# Mutating a minibinder against heat shock factor 2-binding protein-like

The target is heat shock factor 2-binding protein-like, from Boreoeutheria, and the sequence used here may be a single domain of it.

Target sequence: IVSLLLDLERKEQELEQLRMDCEHFKARLETVQADSRREKKEKLALRQQLNEAKQQLLQQAEYCTEMGAAACTLLWGVSSSEDVVKAILGGDKALKFFNITGQTMESFVKSLDGDVKELDSDENQFVFALAGIVTSKSFF

The site is mostly helical. It offers hydrophobic side chains, including W76, M105, V109, L112, V127, F128 and A131, alongside polar N124 and T135 and charged E106 and K110. A target loop adds V116, K117, E118 and L119.

The binder is a 63-residue miniprotein that meets this site with helices 1 and 3.

Starting binder: QYEMIMQNAMHALVSVHDGDARGAREYIRLARQALAESDDPEEDRQDARRLINYADRLLRKAQ

The two are predicted to dock like this:
């Protein structure tokens, strides 16, 4: 009888310790789950910001291509006049422009892969204008 | 050399723009011939090959 009472008290202490352990692990699980939900929300927000930044960069690249195509087309158009070309080459910006033009062509060539754009696209108008400038006797 | 290959490729691009398919094909041919005879570094040869192939694709698209 006494040994059964001692066994009962020991089992009751073990059950209370297990209950406390379960509450501890439950609290830790809830904390980990809350952290996981917060991190998923932050990751989604960062992905959205990244996509927006990529779209802005694509738009800026399109504007730069349009401006470059227009500038090169004008230069190619005036390249028929040796007097105009000499005036342009005497300016502060001519060497910088041709260095950027050369780097742009090299970058474009290295990026060539897969699909060809439409002939009237800004990209191909830029390519044609660059080729016209590079082959022009008046500039070189 | 690399510069001669690139000059022929650029002339091909101008010929495509001007609608001169015969001239474009001749410049592409000359560029490829110069590339085949070239001893330039492989990186430069790859760049030249990419440009020549792009000019050829543009020519096909223009026709």
């Amino acid at each position: 009888i006494v040994s059964l009472l001692l066994d009962l008290e020991r089992k009751e202490q073990e059950l209370e310790q297990l209950r406390m352990d379960c509450e501890h692990f439950k609290a830790r699980l809830e904390t980990v789950q809350a952290d996981s939900r917060r991190e998923k929300k932050e990751k989604l927000a960062l992905r959205q910001q990244l996509n927006e930044a990529k779209q802005q960069l694509l738009q800026q690249a399109e504007y730069c291509t349009e401006m470059g195509a227009a500038a090169c087309t004008l230069l190619w158009g005036v390249s028929s006049s040796e007097d105009v070309v000499k005036a342009i080459l005497g300016g502060d910006k001519a060497l910088k422009f041709f260095n950027i033009t050369g780097q742009t062509m090299e970058s474009f060539v290295k990026s060539l892969d897969g699909d060809v754009k439409e002939l009237d696209s800004d990209e191909n108008q830029f390519v044609f204008a660059l080729a016209g400038i590079v082959t022009s006797k008046s500039f070189f | 050399q690399y510069e001669m290959i690139m000059q022929n490729a650029m002339h091909a691009l101008v010929s495509v723009h001007d609608g001169d398919a015969r001239g474009a094909r001749e410049y592409i041919r000359l560029a490829r011939q110069a590339l085949a005879e070239s001893d330039d570094p492989e990186e430069d040869r790859q760049d030249a090959r990419r440009l020549i192939n792009y000019a050829d694709r543009l020519l096909r698209k223009a026709q």

Each round mutates the incumbent, the best design so far, and compares the variant with it. All structures and changes in binding come from computation, and none has been checked by experiment.

## Round 1: V16->A and K61->D

Q: Binder V16 rests against target F128, while binder K61 lies along target K117 and E118, forming a salt bridge with the latter. Could V16->A with K61->D weaken the interaction?

A: Yes, it likely weakens it greatly. The variant has no reliable modelled position on the target. Alanine may cover F128 poorly, and aspartate may repel E118, but the two effects cannot be separated.

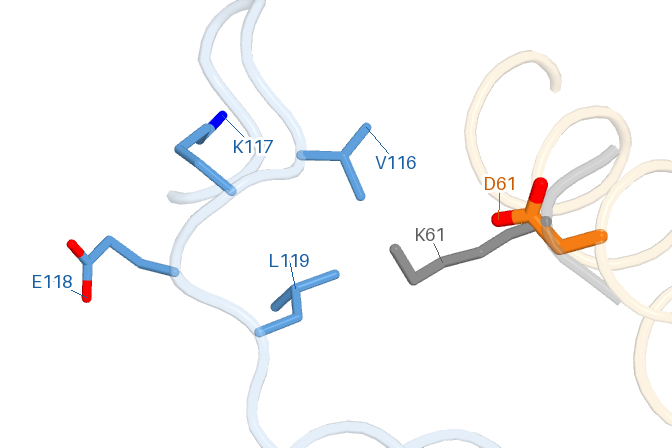
Binder K61->D beside target V116, K117, E118 and L119, with the old side chain gray, the new one orange and target residues blue. These views use one predicted model apiece and draw its polar contacts as dashes; some don't hold up in repeat predictions, and the text doesn't count them.

## Round 2: L58->K

Q: Binder L58, on helix 3, nestles among target V116, L119 and F128. How would you rate L58->K as a modification?

A: Very harmful, most likely. No dependable bound arrangement emerges. Those neighbours are all hydrophobic, so a lysine would probably shed water without finding a partner for its charge.

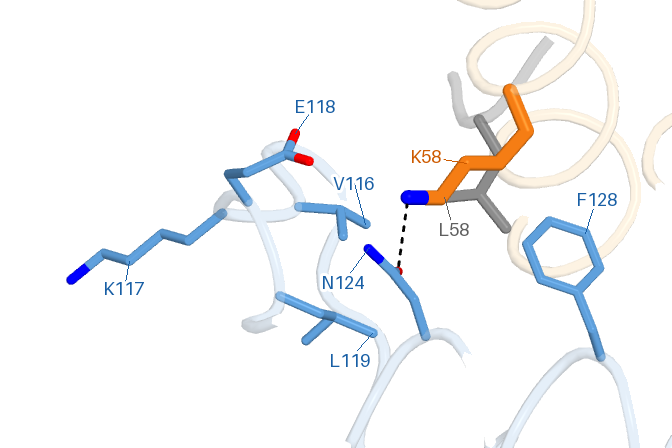
Binder L58->K with target V116, L119, N124 and F128.

## Round 3: H17->V

Q: Binder H17, on helix 1, touches the aromatic rings of target W76 and F128. Is binding weaker or stronger with H17->V?

A: Much weaker, by prediction, and the binder's placement becomes uncertain. Although valine is more hydrophobic, it may lack the reach and flat face that let histidine meet both rings.

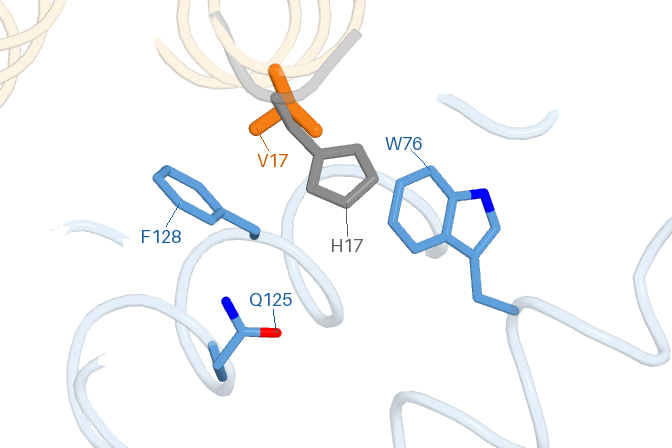
Binder H17->V with target W76, Q125 and F128.

## Round 4: L13->H and H17->E

Q: Binder L13 sits against target V127 and A131, and binder H17 against target W76 and F128. Does L13->H with H17->E hurt or help?

A: It is predicted to hurt badly, leaving no trustworthy model of the complex. Both mutations bring greater polarity to a hydrophobic surface, and either could be responsible.

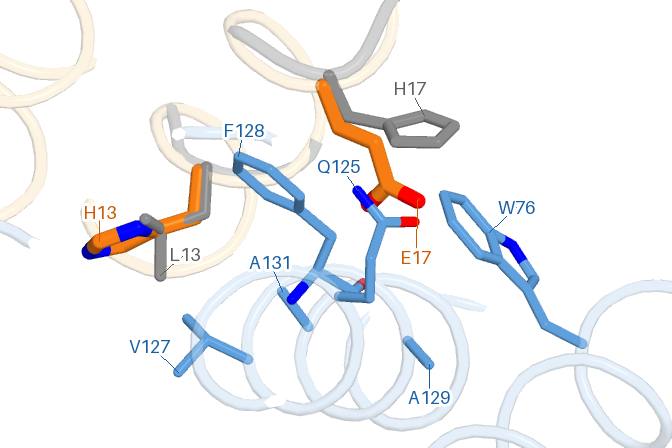
Binder L13->H and H17->E, laid onto the incumbent's pose, near target W76, V127, F128 and A131.

## Round 5: H11->R

Q: Binder H11, on helix 1, contacts target T135. What is H11->R likely to do to binding?

A: Likely next to nothing, so the incumbent stays. Arginine also contacts T135, suggesting that its long stem can stand in for the histidine ring.

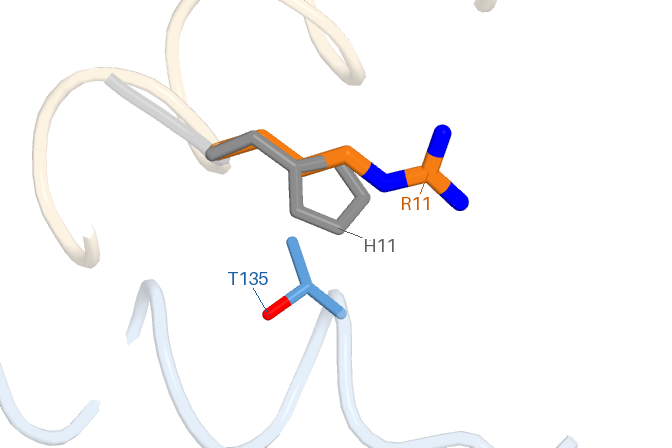
Binder H11->R beside target T135.

## Round 6: L58->D

Q: Binder L58 has target V116, L119 and F128 around it. How would you characterise the effect of L58->D?

A: Strongly unfavourable: predicted binding suffers, and no convincing pose is found. Aspartate is shorter than leucine and costly to bury. Since lysine also fares badly, the trouble probably goes beyond the sign of the charge.

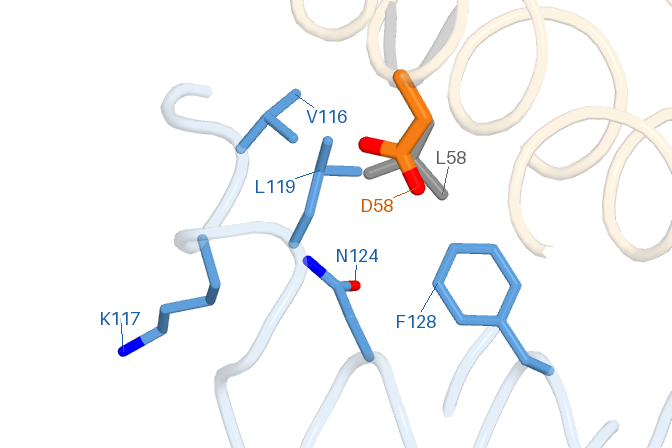
Binder L58->D, superimposed on the incumbent's pose, with target V116, L119 and F128.

## Round 7: Y54->I and L58->F

Q: Binder Y54 lies against target F108, L112 and V116 and hydrogen-bonds to target N124. One turn along helix 3, binder L58 meets target V116, L119 and F128. Could Y54->I with L58->F weaken the interaction?

A: Yes, a large loss is expected, and the binder cannot be placed with confidence. Isoleucine cannot make tyrosine's side-chain hydrogen bond, and phenylalanine may crowd its neighbours. This round alone does not distinguish those explanations.

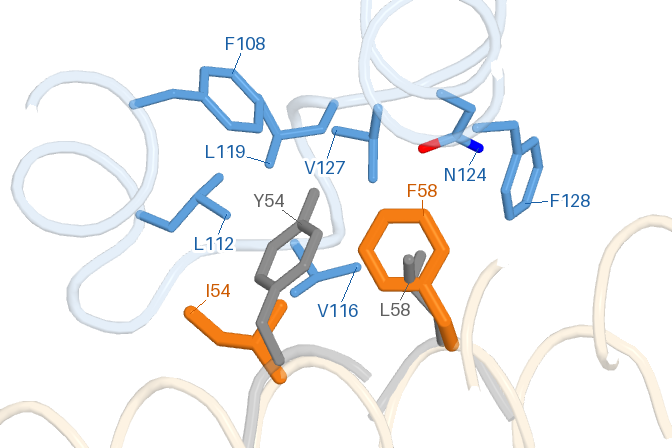
Binder Y54->I and L58->F among target F108, L112, V116, L119, N124 and F128.

## Round 8: Y54->K

Q: Binder Y54 combines contact with target F108, L112 and V116 and a hydrogen bond to target N124. How would you rate Y54->K?

A: Very harmful, most likely, with no well-defined complex. Lysine can donate hydrogen bonds, but its thin, charged chain is probably a poor substitute for a broad ring on this hydrophobic patch.

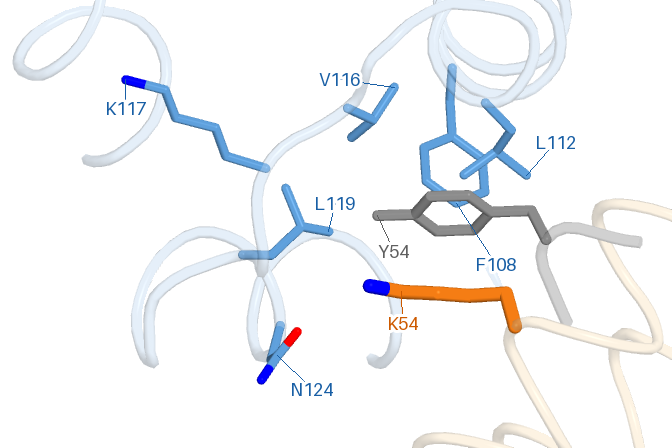
Binder Y54->K with target F108, L112, V116 and N124.

## Round 9: L13->S

Q: Binder L13, on helix 1, covers target V127 and A131. Is binding weaker or stronger with L13->S?

A: Far weaker, as computed, and the bound position is unresolved. Small, polar serine would presumably leave a gap over those residues. Because this mutation comes alone, it points to L13 as important in itself.

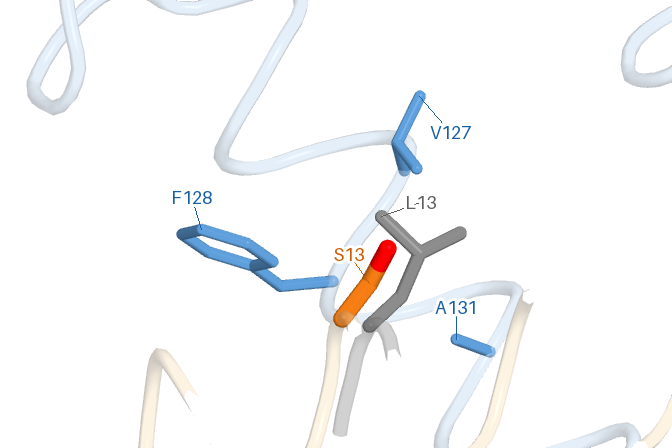
Binder L13->S with target V127, F128 and A131.

## Round 10: L58->H

Q: Binder L58 fits between target V116, L119 and F128. Does L58->H hurt or help?

A: It hurts in the prediction, plainly though less severely than lysine or aspartate. The pose is again uncertain. A largely neutral histidine may be easier to bury than a full charge, while still matching this spot less well than leucine.

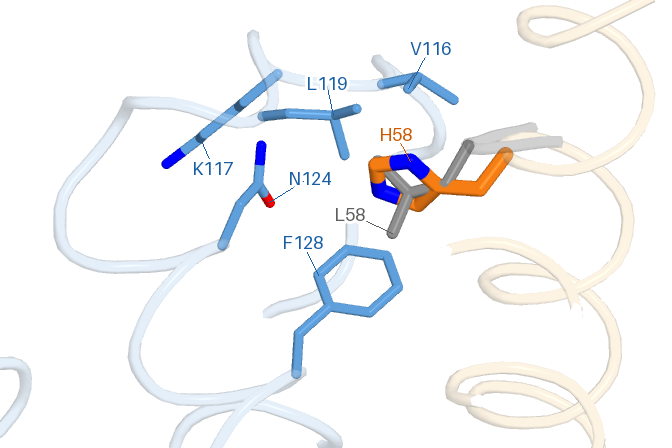
Binder L58->H near target V116, L119, N124 and F128.

## Round 11: L58->F

Q: Binder L58 presents a branched aliphatic side chain to target V116, L119 and F128. What is L58->F, by itself, likely to do?

A: Likely diminish binding sharply. No credible docking arrangement results, so hydrophobicity alone seems insufficient. With both rings and both charges losing here, the position appears to need leucine's size and shape as well as its nonpolar character.

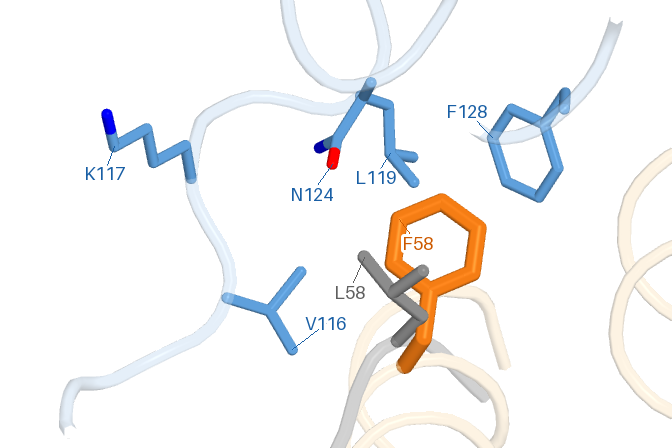
Binder L58->F near target V116, L119, N124 and F128.

## Round 12: A62->V

Q: Binder A62, at the end of helix 3, only grazes target L119. How would you characterise the effect of A62->V?

A: Neutral: predicted binding is about the same, and the mutation is not kept. Valine reaches L119, but binder L58 loses its contact there. Binder K61 trades packing against target E118 for a hydrogen bond to the backbone of target K117, and binder D47 nears the like-charged target E106. Gains and losses may simply cancel.

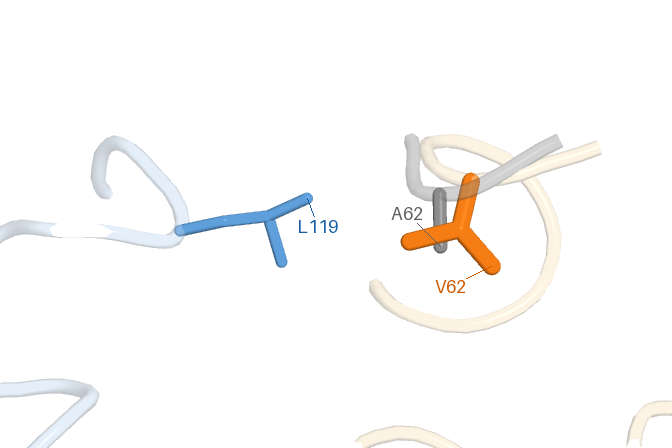
Binder A62->V beside target L119.

## Round 13: R50->S and Y54->G

Q: Binder R50 leans on target V109 and L112. Binder Y54 touches target F108, L112 and V116 and hydrogen-bonds to target N124. Could R50->S with Y54->G weaken the interaction?

A: Yes, it likely weakens it severely, and no reliable pose remains. The pair removes much of helix 3's contact surface, and glycine may also loosen the helix. Each mutation's share is unknown.

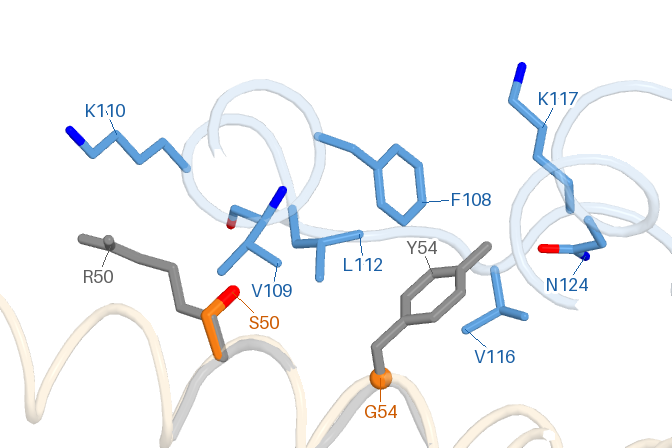
Binder R50->S and Y54->G, laid onto the incumbent's pose, with target F108, V109, L112, V116 and N124.

## Round 14: L51->V

Q: Binder L51, on helix 3, contacts target V109. How would you rate L51->V?

A: Beneficial, most likely, and this variant becomes the incumbent. Valine keeps the V109 contact. Meanwhile, binder Y54 loses touch with target F108, and binder R50 approaches the like-charged target K110. These contacts do not explain the gain, though a smaller side chain might let the helix settle more comfortably.

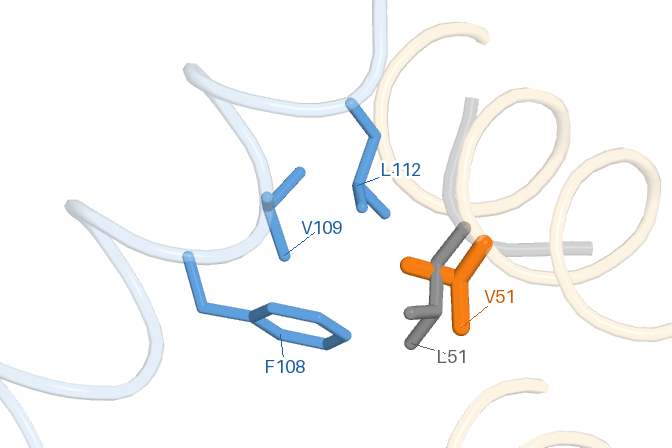
Binder L51->V with target F108, V109 and L112.

## Round 15: D47->A and R57->L

Q: In the new incumbent, binder D47 has no consistent target contact, and binder R57 touches target V116. Both are on helix 3. Is binding weaker or stronger with D47->A and R57->L?

A: Stronger, by prediction, and both mutations join V51 in the incumbent. A47 meets target E106, L57 keeps the V116 contact, and binder K61 now reaches V116 too. Removing a negative charge near E106 may ease repulsion, and leucine may suit the hydrophobic valine better. Neither mutation is tested alone, so neither can take the credit.

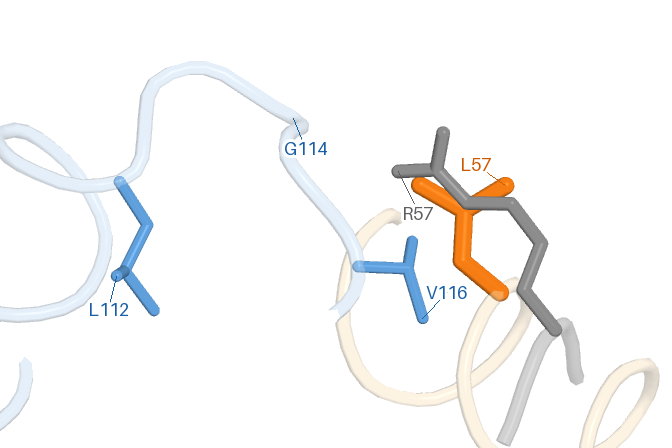
Binder R57->L with target L112, G114 and V116.

## Round 16: V51->S and Y54->K

Q: Binder V51 now contacts target M105 and V109. Binder Y54 touches target V109, L112, V116 and V127 and hydrogen-bonds to target N124. Does V51->S with Y54->K hurt or help?

A: It is expected to hurt a great deal. S51 merely brushes V109, while K54 keeps only L112 and the N124 hydrogen bond. Binder L58 and K61 gain contact with target L119, but K61 loses its salt bridge, and binder L13 and A47 part from target M105 and E106, respectively. The hydrogen bond apparently cannot make up for these losses, consistent with the earlier result for Y54->K alone.

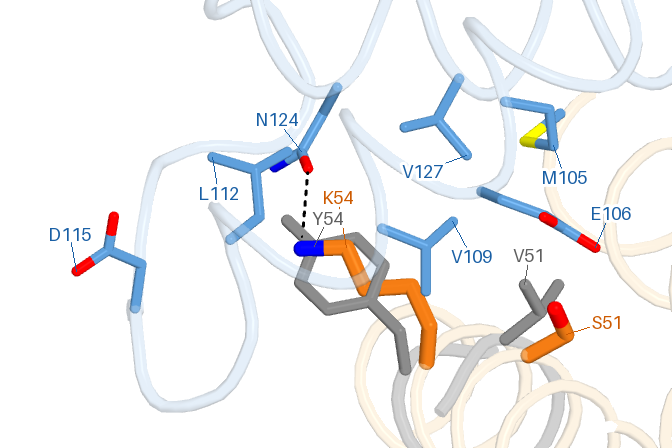
Binder V51->S and Y54->K with target M105, V109, L112, N124 and V127.

## Round 17: V16->I

Q: Binder V16, on helix 1, rests against target F128. What is V16->I likely to do to binding?

A: Likely very little, and the incumbent keeps valine. Isoleucine still meets F128. Binder L58 gains contact with target V116 and L119, and binder A62 with L119, without a clear predicted benefit. There seems to be room for the extra carbon but no need for it.

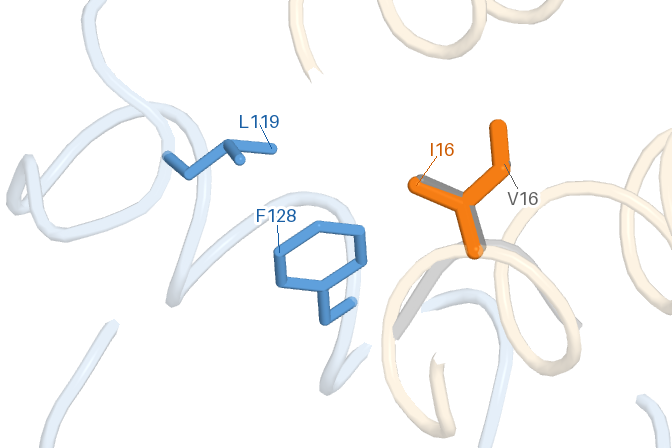
Binder V16->I with target L119 and F128.

## Round 18: H11->T and H17->E

Q: Binder H11 touches target T135, and binder H17 spans target W76 and F128. How would you characterise the effect of H11->T with H17->E?

A: Strongly unfavourable: modelled binding suffers. T11 scarcely reaches T135, and E17 retains F128 but not W76. Binder V14 also loses W76, and binder Q7 loses its hydrogen bond to the backbone of target V134. Uncovering W76 is a plausible cause, since every variant lacking H17 fares badly, but H11->T may contribute.

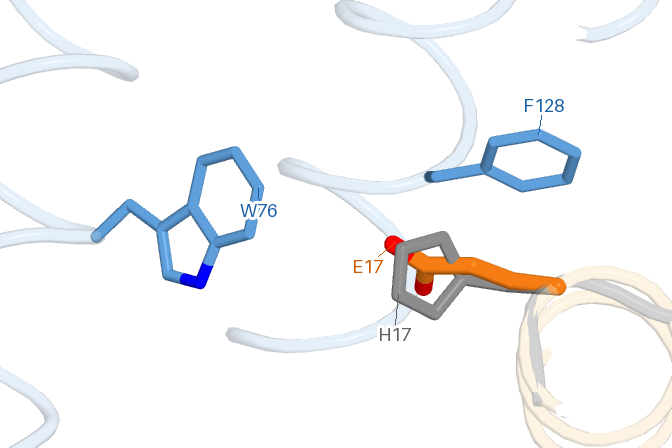
Binder H17->E with target W76 and F128.

## Round 19: M10->I and R50->E

Q: Binder M10, on helix 1, reaches target M105, A131 and V134. Binder R50 lies against target K110, another positive residue. Could M10->I with R50->E weaken the interaction?

A: Yes, it likely weakens it greatly. I10 keeps A131 and V134 but exchanges M105 for target T135. E50 only skims target V109 and K110, forming no salt bridge. Binder V14 shifts from target W76 to T135, binder Y54 loses target V127, and binder Q7 loses its hydrogen bond. Branched isoleucine may lack methionine's reach, though the charge reversal could also be responsible.

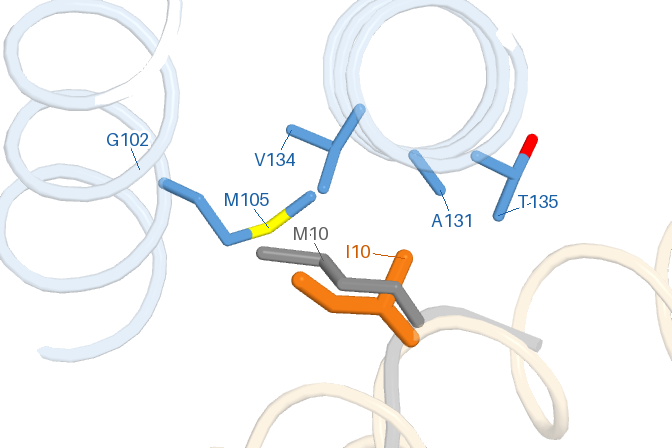
Binder M10->I with target M105, A131, V134 and T135.

## The resulting design

The best design carries D47->A, L51->V and R57->L, all on helix 3. It is predicted to bind far better than the start, with a confidently modelled interface.

Final binder: QYEMIMQNAMHALVSVHDGDARGAREYIRLARQALAESDDPEEDRQAARRVINYADLLLRKAQ

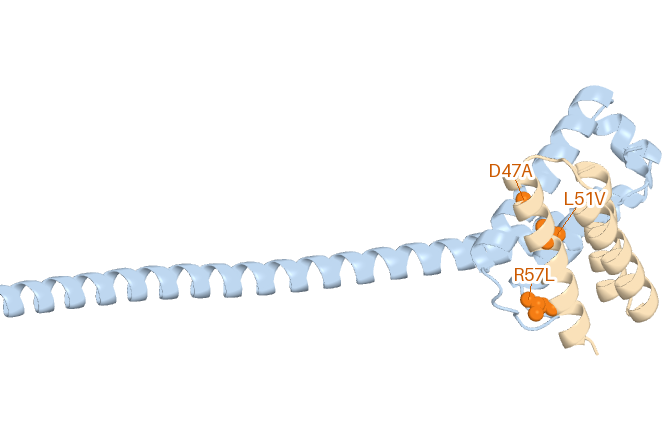
The whole final complex, with the target pale blue, the binder pale orange and the side chains changed by D47->A, L51->V and R57->L as orange spheres.

## What this target wants from a binder

On binder helix 1, the predictions favour leucine at 13, covering target V127 and A131, and histidine at 17, against target W76 and F128. Methionine at 10 is worth retaining, although its evidence comes from a paired mutation. Position 11 accepts histidine or arginine, and position 16 valine or isoleucine.

On binder helix 3, they favour tyrosine at 54, which combines broad hydrophobic contact with a hydrogen bond to target N124, and leucine at 58, beside target F128. Valine is preferred to leucine at 51, facing target V109. Alanine at 47 and leucine at 57 are favoured as a pair, next to target E106 and V116. Binder K61 supplies a modelled salt bridge to target E118, though its value is never isolated.

The predictions argue against placing charges or small polar residues on the central hydrophobic surface, giving up the rings at binder positions 17 and 54, or introducing a ring at 58. At these positions, a side chain appears to need a matching shape as well as suitable chemistry.